# Side chains at an antibody interface with TraB

The target is the bacterial conjugal transfer protein TraB: MSSPAAKDRATGNEQTVSNESILKIAKEIAVKFIEVGRITPASFDRDFKNIHTTIEAAVGKEQQ

The starting antibody Fv, numbered sequentially along each chain: VH: QVQLQQSGPRLVRPSQTLSLTCAISGDSITNILPLWSWIRQSPSRGLEWLGRTYYIGMWLNDYAVSVKSRITVNPDTSRNQFTLQLNSVTPEDTALYYCARTHGFRKYFGIWGQGTLVTVSS VL: QSALTQPASVSGSPGQSITISCTGTSSEMADDEGLSWYQQHPDKAPKVLLYEVSKRISGVSSRFSGSKSGNTASLTISGLQAEDQADYHCSSFVSTSRSVFGGGTKLTVL

Co-folded model of the target and the binder:
């Protein structure tokens, strides 16, 4: 049942971050930006994508 | 390895502003996801989270309701440090103050400064 | 702002197990990902033991375990040893606005 393709744990890190966790963080940050007026309906698609992408990159950097 | 080094005066008079600095080595204050916090500890109140600053495209702050009207936490990116300012202190602000960093997106305080005992007294 | 509720003290003999509770409001305890436990020896800064309710930091003994039911989290220490004598703190990251700590528990190993 185990295969090399199923070994995300083979990164040597027991703390794999799910897409759901990344989206949850992105939502929390987006709420903060909306509260301070940084995100508006007109800018939402662009700003949320930027937040999500930024968090994905930051999570990758925190692989230690 | 990441280390936090605290500095600042240890005696402050009532009604003055308490100011502390936390210098960061082995990491950058502009890294996205770590939260940079101040926490204090006293025998009567235990550990008490005061506030934080963090960067995610812009600088954001969160402050504990109990001190929200008096607290400011500021980053200093040029010196890779962050500061605590607590205005209008009273003897109830006497405590051991810590700076602390969360571990990436994980929501625990993984790195702590050495602690600074601040006494507020006439 | 109230602290999460912990017993002020607990005690146990070497080899026994003890459990420390941590109770908050539903809003404070809503997110398991924000629940963590710290050990603090005298004159030292706190050191994280568990995060996300039950996950151990690398190097932390499997004698330390965590659970949560409703609004109460629990830290269990099995096989008590003298070096376990310390203060223990729970914390919750309340994701929209703040973090909060419990009042702390002094563990005495008899």
């Amino acid at each position: 049942m185990s295969s090399p393709a199923a070994k995300d744990r083979a990164t040597g890190n027991e703390q794999t971050v799910s897409n759901e966790s990344i989206l949850k963080i992105a939502k929390e940050i987006a709420v903060k930006f909306i509260e301070v007026g940084r995100i508006t309906p007109a800018s939402f698609d662009r700003d949320f994508k930027n937040i999500h992408t930024t968090i994905e990159a930051a999570v990758g950097k925190e692989q230690q | 390895q990441v280390q936090l080094q605290q500095s600042g005066p240890r005696l402050v008079r009532p009604s003055q502003t308490l100011s502390l600095t936390c210098a960061i080595s082995g990491d950058s204050i502009t890294n996205i996801l770590p939260l940079w916090s101040w926490i204090r500890q006293s025998p009567s109140r235990g550990l008490e989270w005061l506030g934080r600053t963090y960067y995610i495209g812009m600088w954001l702050n969160d402050y504990a309701v109990s001190v929200k009207s008096r607290i400011t936490v500021n980053p200093d990116t040029s010196r890779n440090q962050f500061t605590l300012q607590l205005n209008s202190v009273t003897p109830e602000d006497t405590a051991l103050y810590y700076c602390a960093r969360t571990h990436g997106f994980r929501k625990y305080f993984g790195i702590w400064g050495q602690g600074t005992l601040v006494t507020v007294s006439s | 702002q109230s602290a999460l509720t912990q017993p002020a003290s607990v005690s146990g003999s070497p080899g026994q197990s003890i459990t420390i509770s941590c109770t908050g409001t539903s809003s404070e305890m809503a997110d398991d990902e924000g629940l963590s436990w710290y050990q603090q020896h005298p004159d030292k800064a706190p050191k994280v033991l568990l995060y996300e309710v039950s996950k151990r930091i690398s190097g932390v003994s499997s004698r330390f375990s965590g659970s949560k039911s409703g609004n109460t989290a629990s830290l269990t220490i099995s096989g008590l040893q003298a070096e376990d004598q310390a203060d223990y703190h729970c914390s919750s990251f309340v994701s929209t606005s703040r973090s909060v700590f419990g009042g702390g528990t002094k563990l005495t190993v008899l």

Every structure and every effect on binding here is a computational prediction, not a measurement.

## Around target K32 and E28

Binding is first evaluated for VH L60F, which is predicted to help. In CDR-H2, leucine rests against target K32 and F33, and phenylalanine keeps both partners. Its broader ring probably fits better against the lysine's hydrocarbon stem and the target's own ring. This variant becomes the working design.

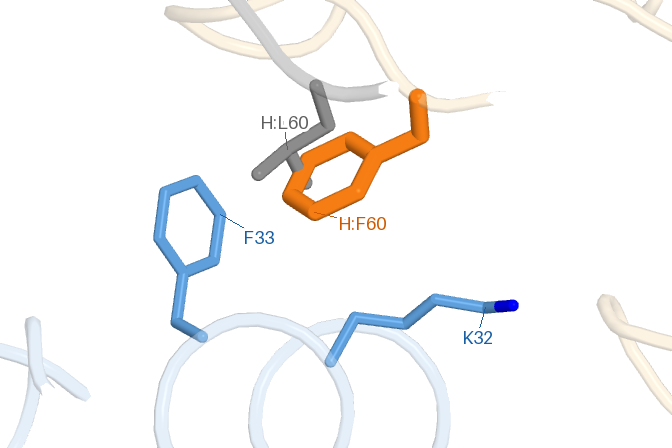
VH L60F, with the old side chain gray, the new one orange, and target K32 and F33 blue. These views use one predicted model apiece and draw its polar contacts as dashes; the discussion ignores those that don't recur across predictions.

Where VL S95R is made, predicted affinity is preserved. The CDR-L3 serine grazes target E28, and arginine only brushes target I25 and E28. Opposite charges are near each other but form no salt bridge, and the mutation is set aside.

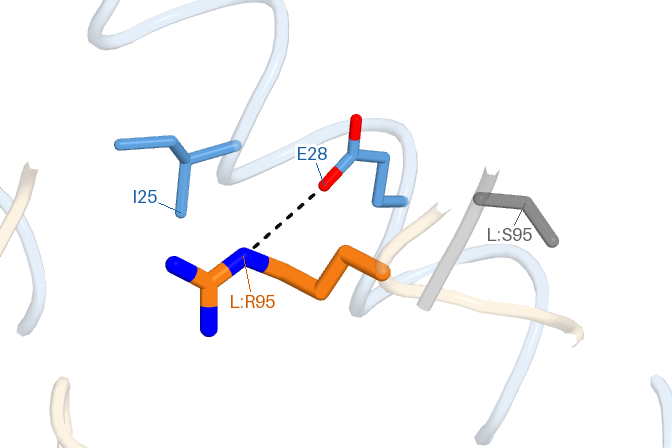
VL S95R beside target I25 and E28.

## CDR-H3 and the light-chain loops

VH F105Y with VL I57R — predicted call: no difference. In CDR-H3, tyrosine keeps phenylalanine's packing against target V17, V59 and E62, while the contact with target Q63 becomes a hydrogen bond. In CDR-L2, arginine skims target E14 where isoleucine had no lasting partner. Neither mutation is kept.

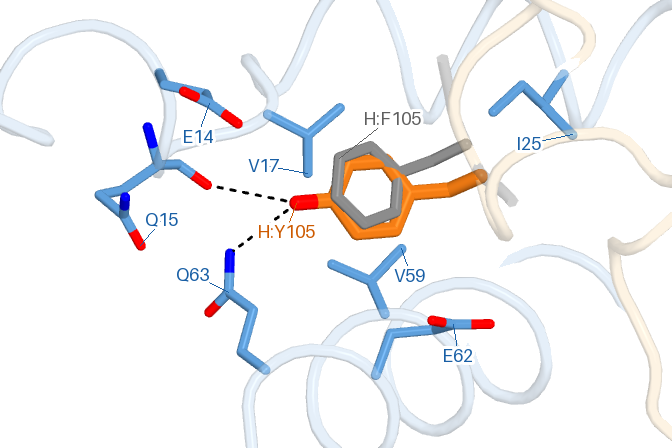
VH F105Y among target residues including V17, V59, E62 and Q63.

The next step evaluates VH G104I, which helps predicted binding greatly. The CDR-H3 glycine hardly reaches target E62, whereas isoleucine settles against target I25. The pose shifts: VH F60 gains target I29, and VH H103 packs against and hydrogen-bonds to target E62. VH R101 loses its salt bridge to that glutamate, and VL T96 its packing on target E28. Covering a hydrophobic helix residue plausibly drives the gain, though the rearrangement may contribute. The mutation joins the working design.

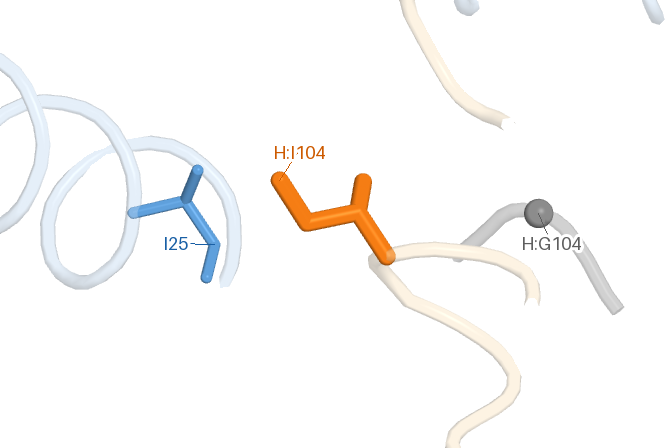
VH G104I beside target I25, with the old binder laid onto the new pose.

With VH H103N, modelled affinity slips. Asparagine still hydrogen-bonds to target E62 but lacks histidine's packing there. VH R106 also loses a salt bridge to that residue, and VH F60 leaves target I29. The ring seems to offer support that a hydrogen bond alone cannot, so histidine stays.

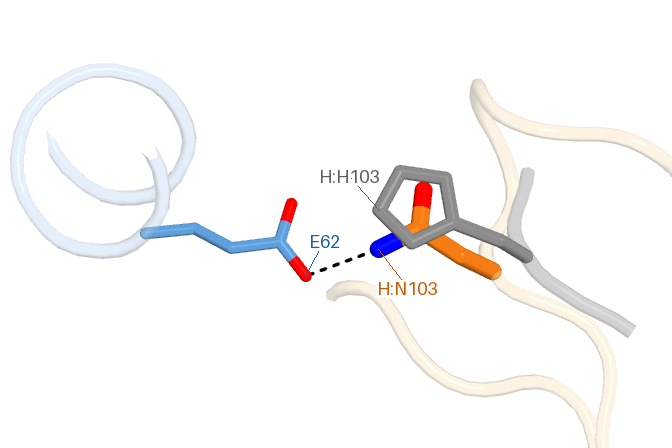
VH H103N beside target E62.

VL S95N — computed call: no difference. Like serine and arginine, asparagine only brushes target E28, suggesting that this position lies at the rim of the interface. Serine is retained.

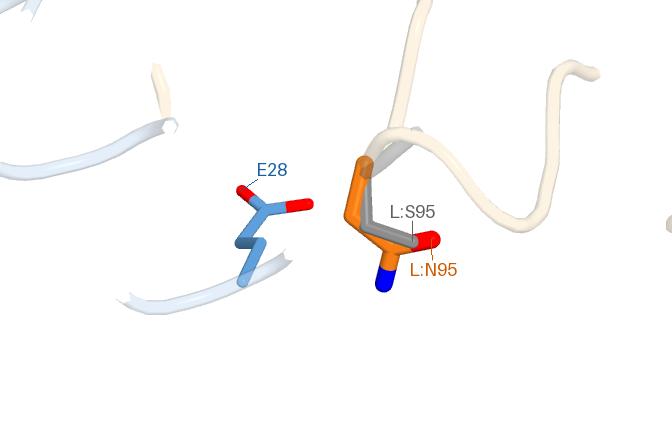
VL S95N beside target E28.

## The first and second CDRs

Binding is evaluated for VH L33G, which is predicted neither to help nor to hurt. The CDR-H1 leucine lies against target A58, V59 and E62, while glycine keeps only a faint contact with the alanine. VH H103 loses its hydrogen bond to target E62, but VH I56 and I104 gain target I55, and VL D31 pairs with target K24, perhaps compensating. Leucine stays.

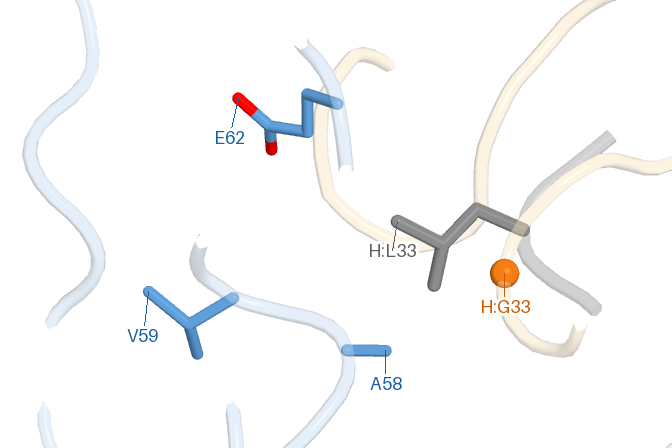
VH L33G with target A58, V59 and E62.

Where VH I56F is made, predicted affinity climbs. The CDR-H2 isoleucine meets only target I29, while phenylalanine also reaches target F33, I51, T54 and I55. The larger ring appears to fill a mostly hydrophobic patch formed by helical residues. VL T96 regains its packing on target E28, although some other contacts lapse, including that of VH F60 with target I29. The mutation is carried forward.

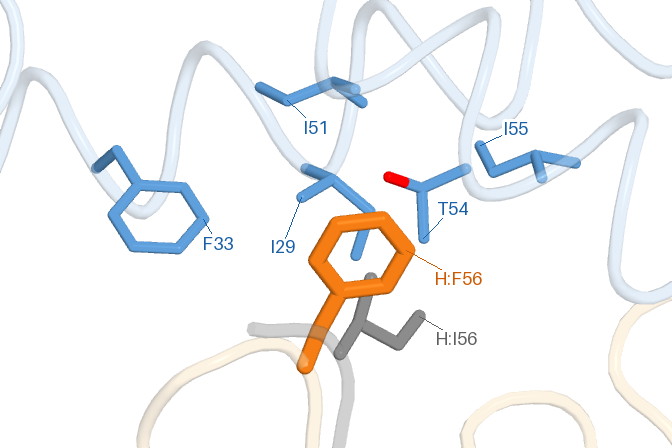
VH I56F with target I29, F33, I51, T54 and I55.

VL E33N — predicted call: no difference. The CDR-L1 glutamate hydrogen-bonds to target S21, which asparagine merely grazes. Such a bond may be worth little if water can replace it. The working design is unchanged.

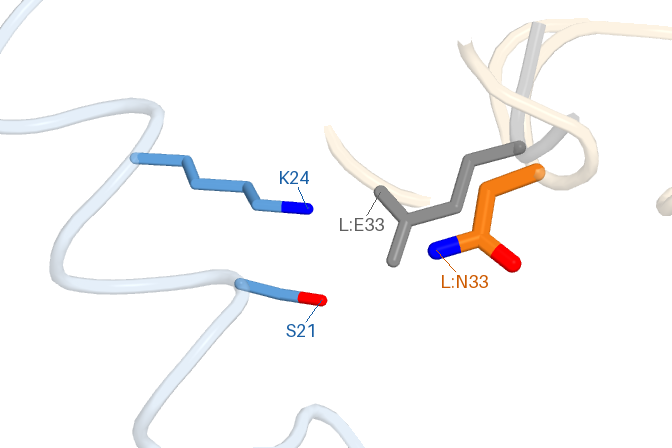
VL E33N near target S21 and K24.

VH F56N and VH R106N are evaluated together, and they hurt predicted binding. VH N56 holds only target I29 out of the ring's whole patch. In CDR-H3, VH N106 gives up arginine's packing on target Q15 and the hydrogen bond to its backbone. Lost hydrophobic coverage is a likely cause, but this step cannot separate the two mutations. Both are dropped.

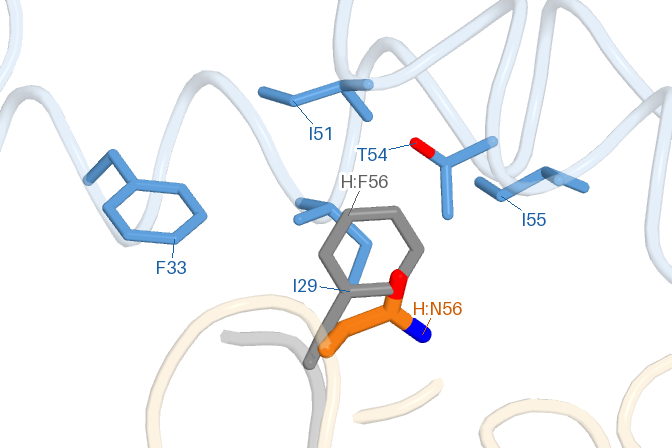
VH F56N with target I29, F33, I51, T54 and I55.

## Along the target's helices

With VL T96K, computed affinity slips. The CDR-L3 threonine packs against target E28 and hydrogen-bonds to it through both backbone and side chain. Lysine finds no stable contact, despite its complementary charge. The pose shifts, and hydrogen bonds from VH R106 to target Q15 and from VL S97 to target K32 disappear. A long cation may fit poorly so near that target lysine, and threonine stays.

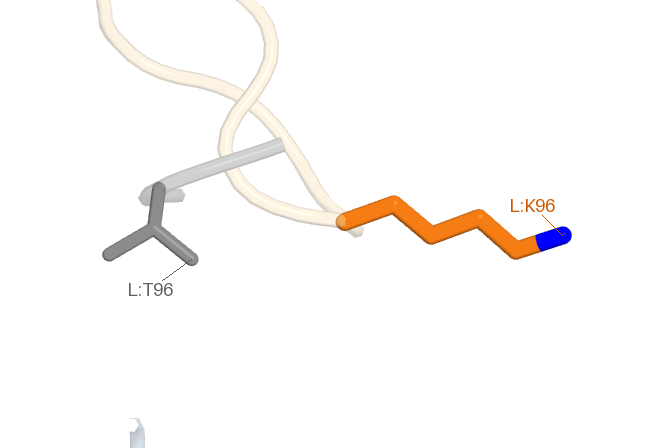
VL T96K, with the old binder laid onto the new pose.

VL D31N with VL E33D — modelled call: no difference. CDR-L1 gives up a glancing contact with target K24 and its hydrogen bond to target S21, while VH R106 loses its bond to the backbone of target Q15. These polar contacts appear dispensable. Neither mutation is adopted.

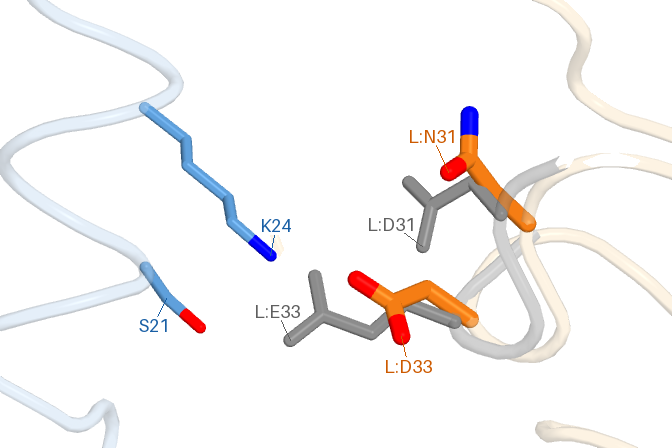
VL D31N and E33D near target S21 and K24.

Binding is evaluated for VH I32D, which is predicted to hurt. The CDR-H1 isoleucine sits against target T54 and A58, which aspartate scarcely reaches. Among other changes, VH F56 loses target F33. A carboxylate is costly to strip of water and probably suits this methyl-bearing surface poorly. Isoleucine remains.

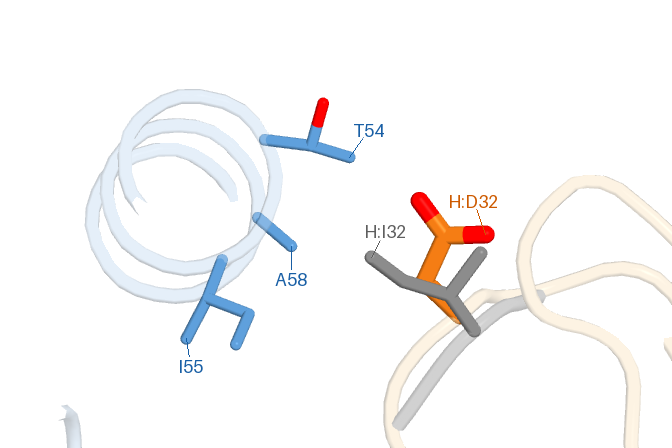
VH I32D with target T54, I55 and A58.

Where VH P34M and VH Y54Q are made together, predicted affinity climbs. In CDR-H1, methionine brushes target E62 where proline had no lasting contact. In CDR-H2, glutamine preserves tyrosine's hydrogen bond to target K32, and VL T96 replaces VL S97 as another partner of that lysine. These small changes do not explain the gain, and neither mutation can be credited alone. Both enter the working design.

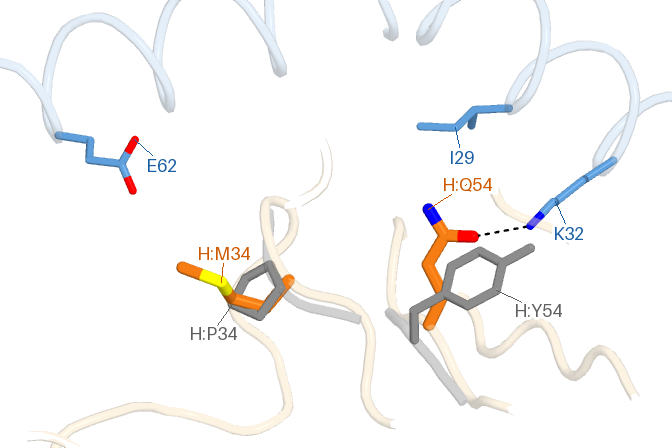
VH P34M and Y54Q with target I29, K32 and E62.

## Around target Q15 and E28

VH R106K — predicted call: no difference. Lysine keeps the positive charge but loses arginine's packing against Q15, in a target loop. That contact seems to contribute little, and the mutation is not kept.

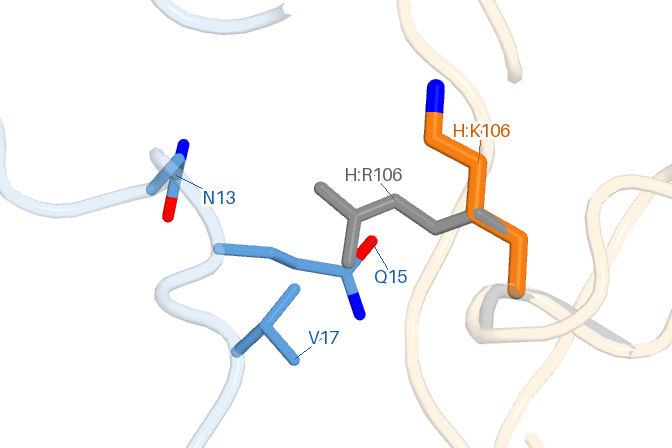
VH R106K near target N13, Q15 and V17.

Binding is evaluated for VL T96I, which neither helps nor hurts in the prediction. Isoleucine keeps the backbone hydrogen bond to target E28 and packs against target I25, E28, I29 and K32. Threonine's side-chain hydrogen bonds vanish, and target K32 exchanges VH Q54 for VL S97 as a partner. Added packing may offset the lost bonds, with a branched shape fitting where lysine does not. Threonine is retained.

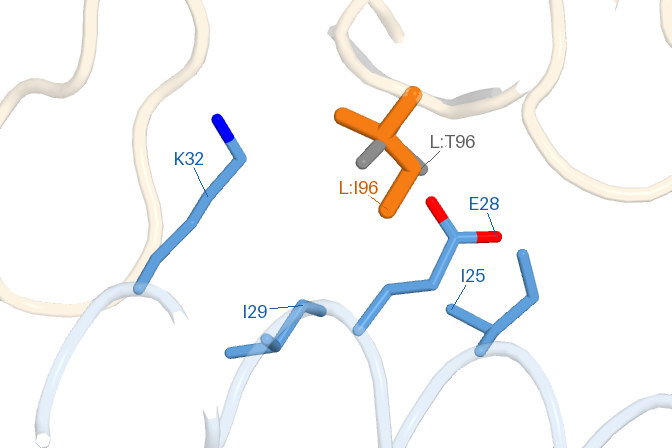
VL T96I with target I25, E28, I29 and K32.

With VL K55A, modelled affinity is preserved. Neither side chain at this CDR-L2 position engages the target consistently, so there is probably little to lose. The working design stays as it is.

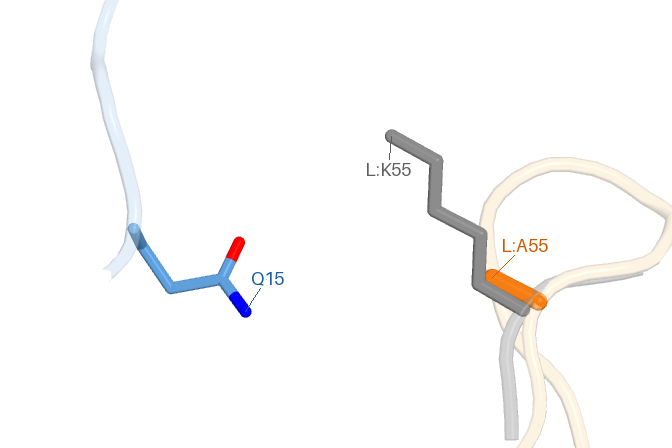
VL K55A with target Q15.

## The whole interface

The best design carries VH P34M, Y54Q, I56F, L60F and G104I, with VL unchanged. It is predicted to bind far better than the start, and its interface is modelled with confidence.

Its sequence: VH: QVQLQQSGPRLVRPSQTLSLTCAISGDSITNILMLWSWIRQSPSRGLEWLGRTQYFGMWFNDYAVSVKSRITVNPDTSRNQFTLQLNSVTPEDTALYYCARTHIFRKYFGIWGQGTLVTVSS VL: QSALTQPASVSGSPGQSITISCTGTSSEMADDEGLSWYQQHPDKAPKVLLYEVSKRISGVSSRFSGSKSGNTASLTISGLQAEDQADYHCSSFVSTSRSVFGGGTKLTVL

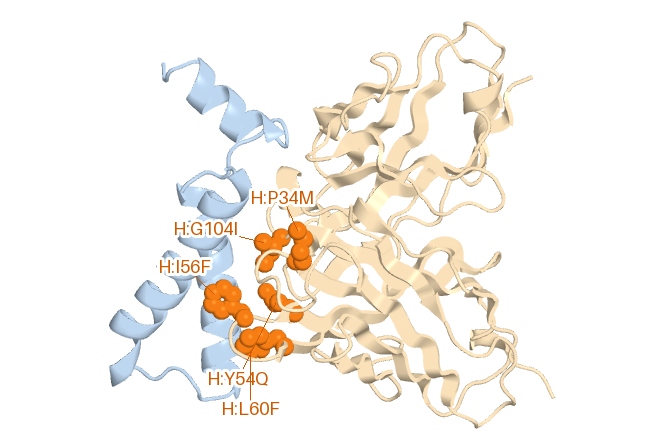
The final complex, with the target pale blue, the binder pale orange, and side chains that differ from the start as orange spheres.

The predictions favor hydrophobic coverage of TraB's helices. The largest gain comes from isoleucine at VH 104, against target I25. Phenylalanine is preferred to isoleucine at VH 56, facing the patch around target I29 and I55, and to leucine at VH 60, beside target K32 and F33. VH I32 covers target T54 and A58. VH M58 and F105 extend the packing, although the former is never varied and the latter only to tyrosine.

Among polar contacts, the predictions favor histidine at VH 103 against target E62, and threonine or isoleucine at VL 96, with its backbone bond to target E28. VH M34 and Q54 are supported only as a pair, and the salt bridge from VH D62 to target K32 is untested.

The changes to avoid are aspartate at VH 32, lysine at VL 96, asparagine at VH 103, and paired asparagines at VH 56 and 106. The mutations tried in CDR-L1, in CDR-L2 and at VL 95 leave predicted affinity about the same, so a close nonpolar fit appears to matter more here than charges at the rim.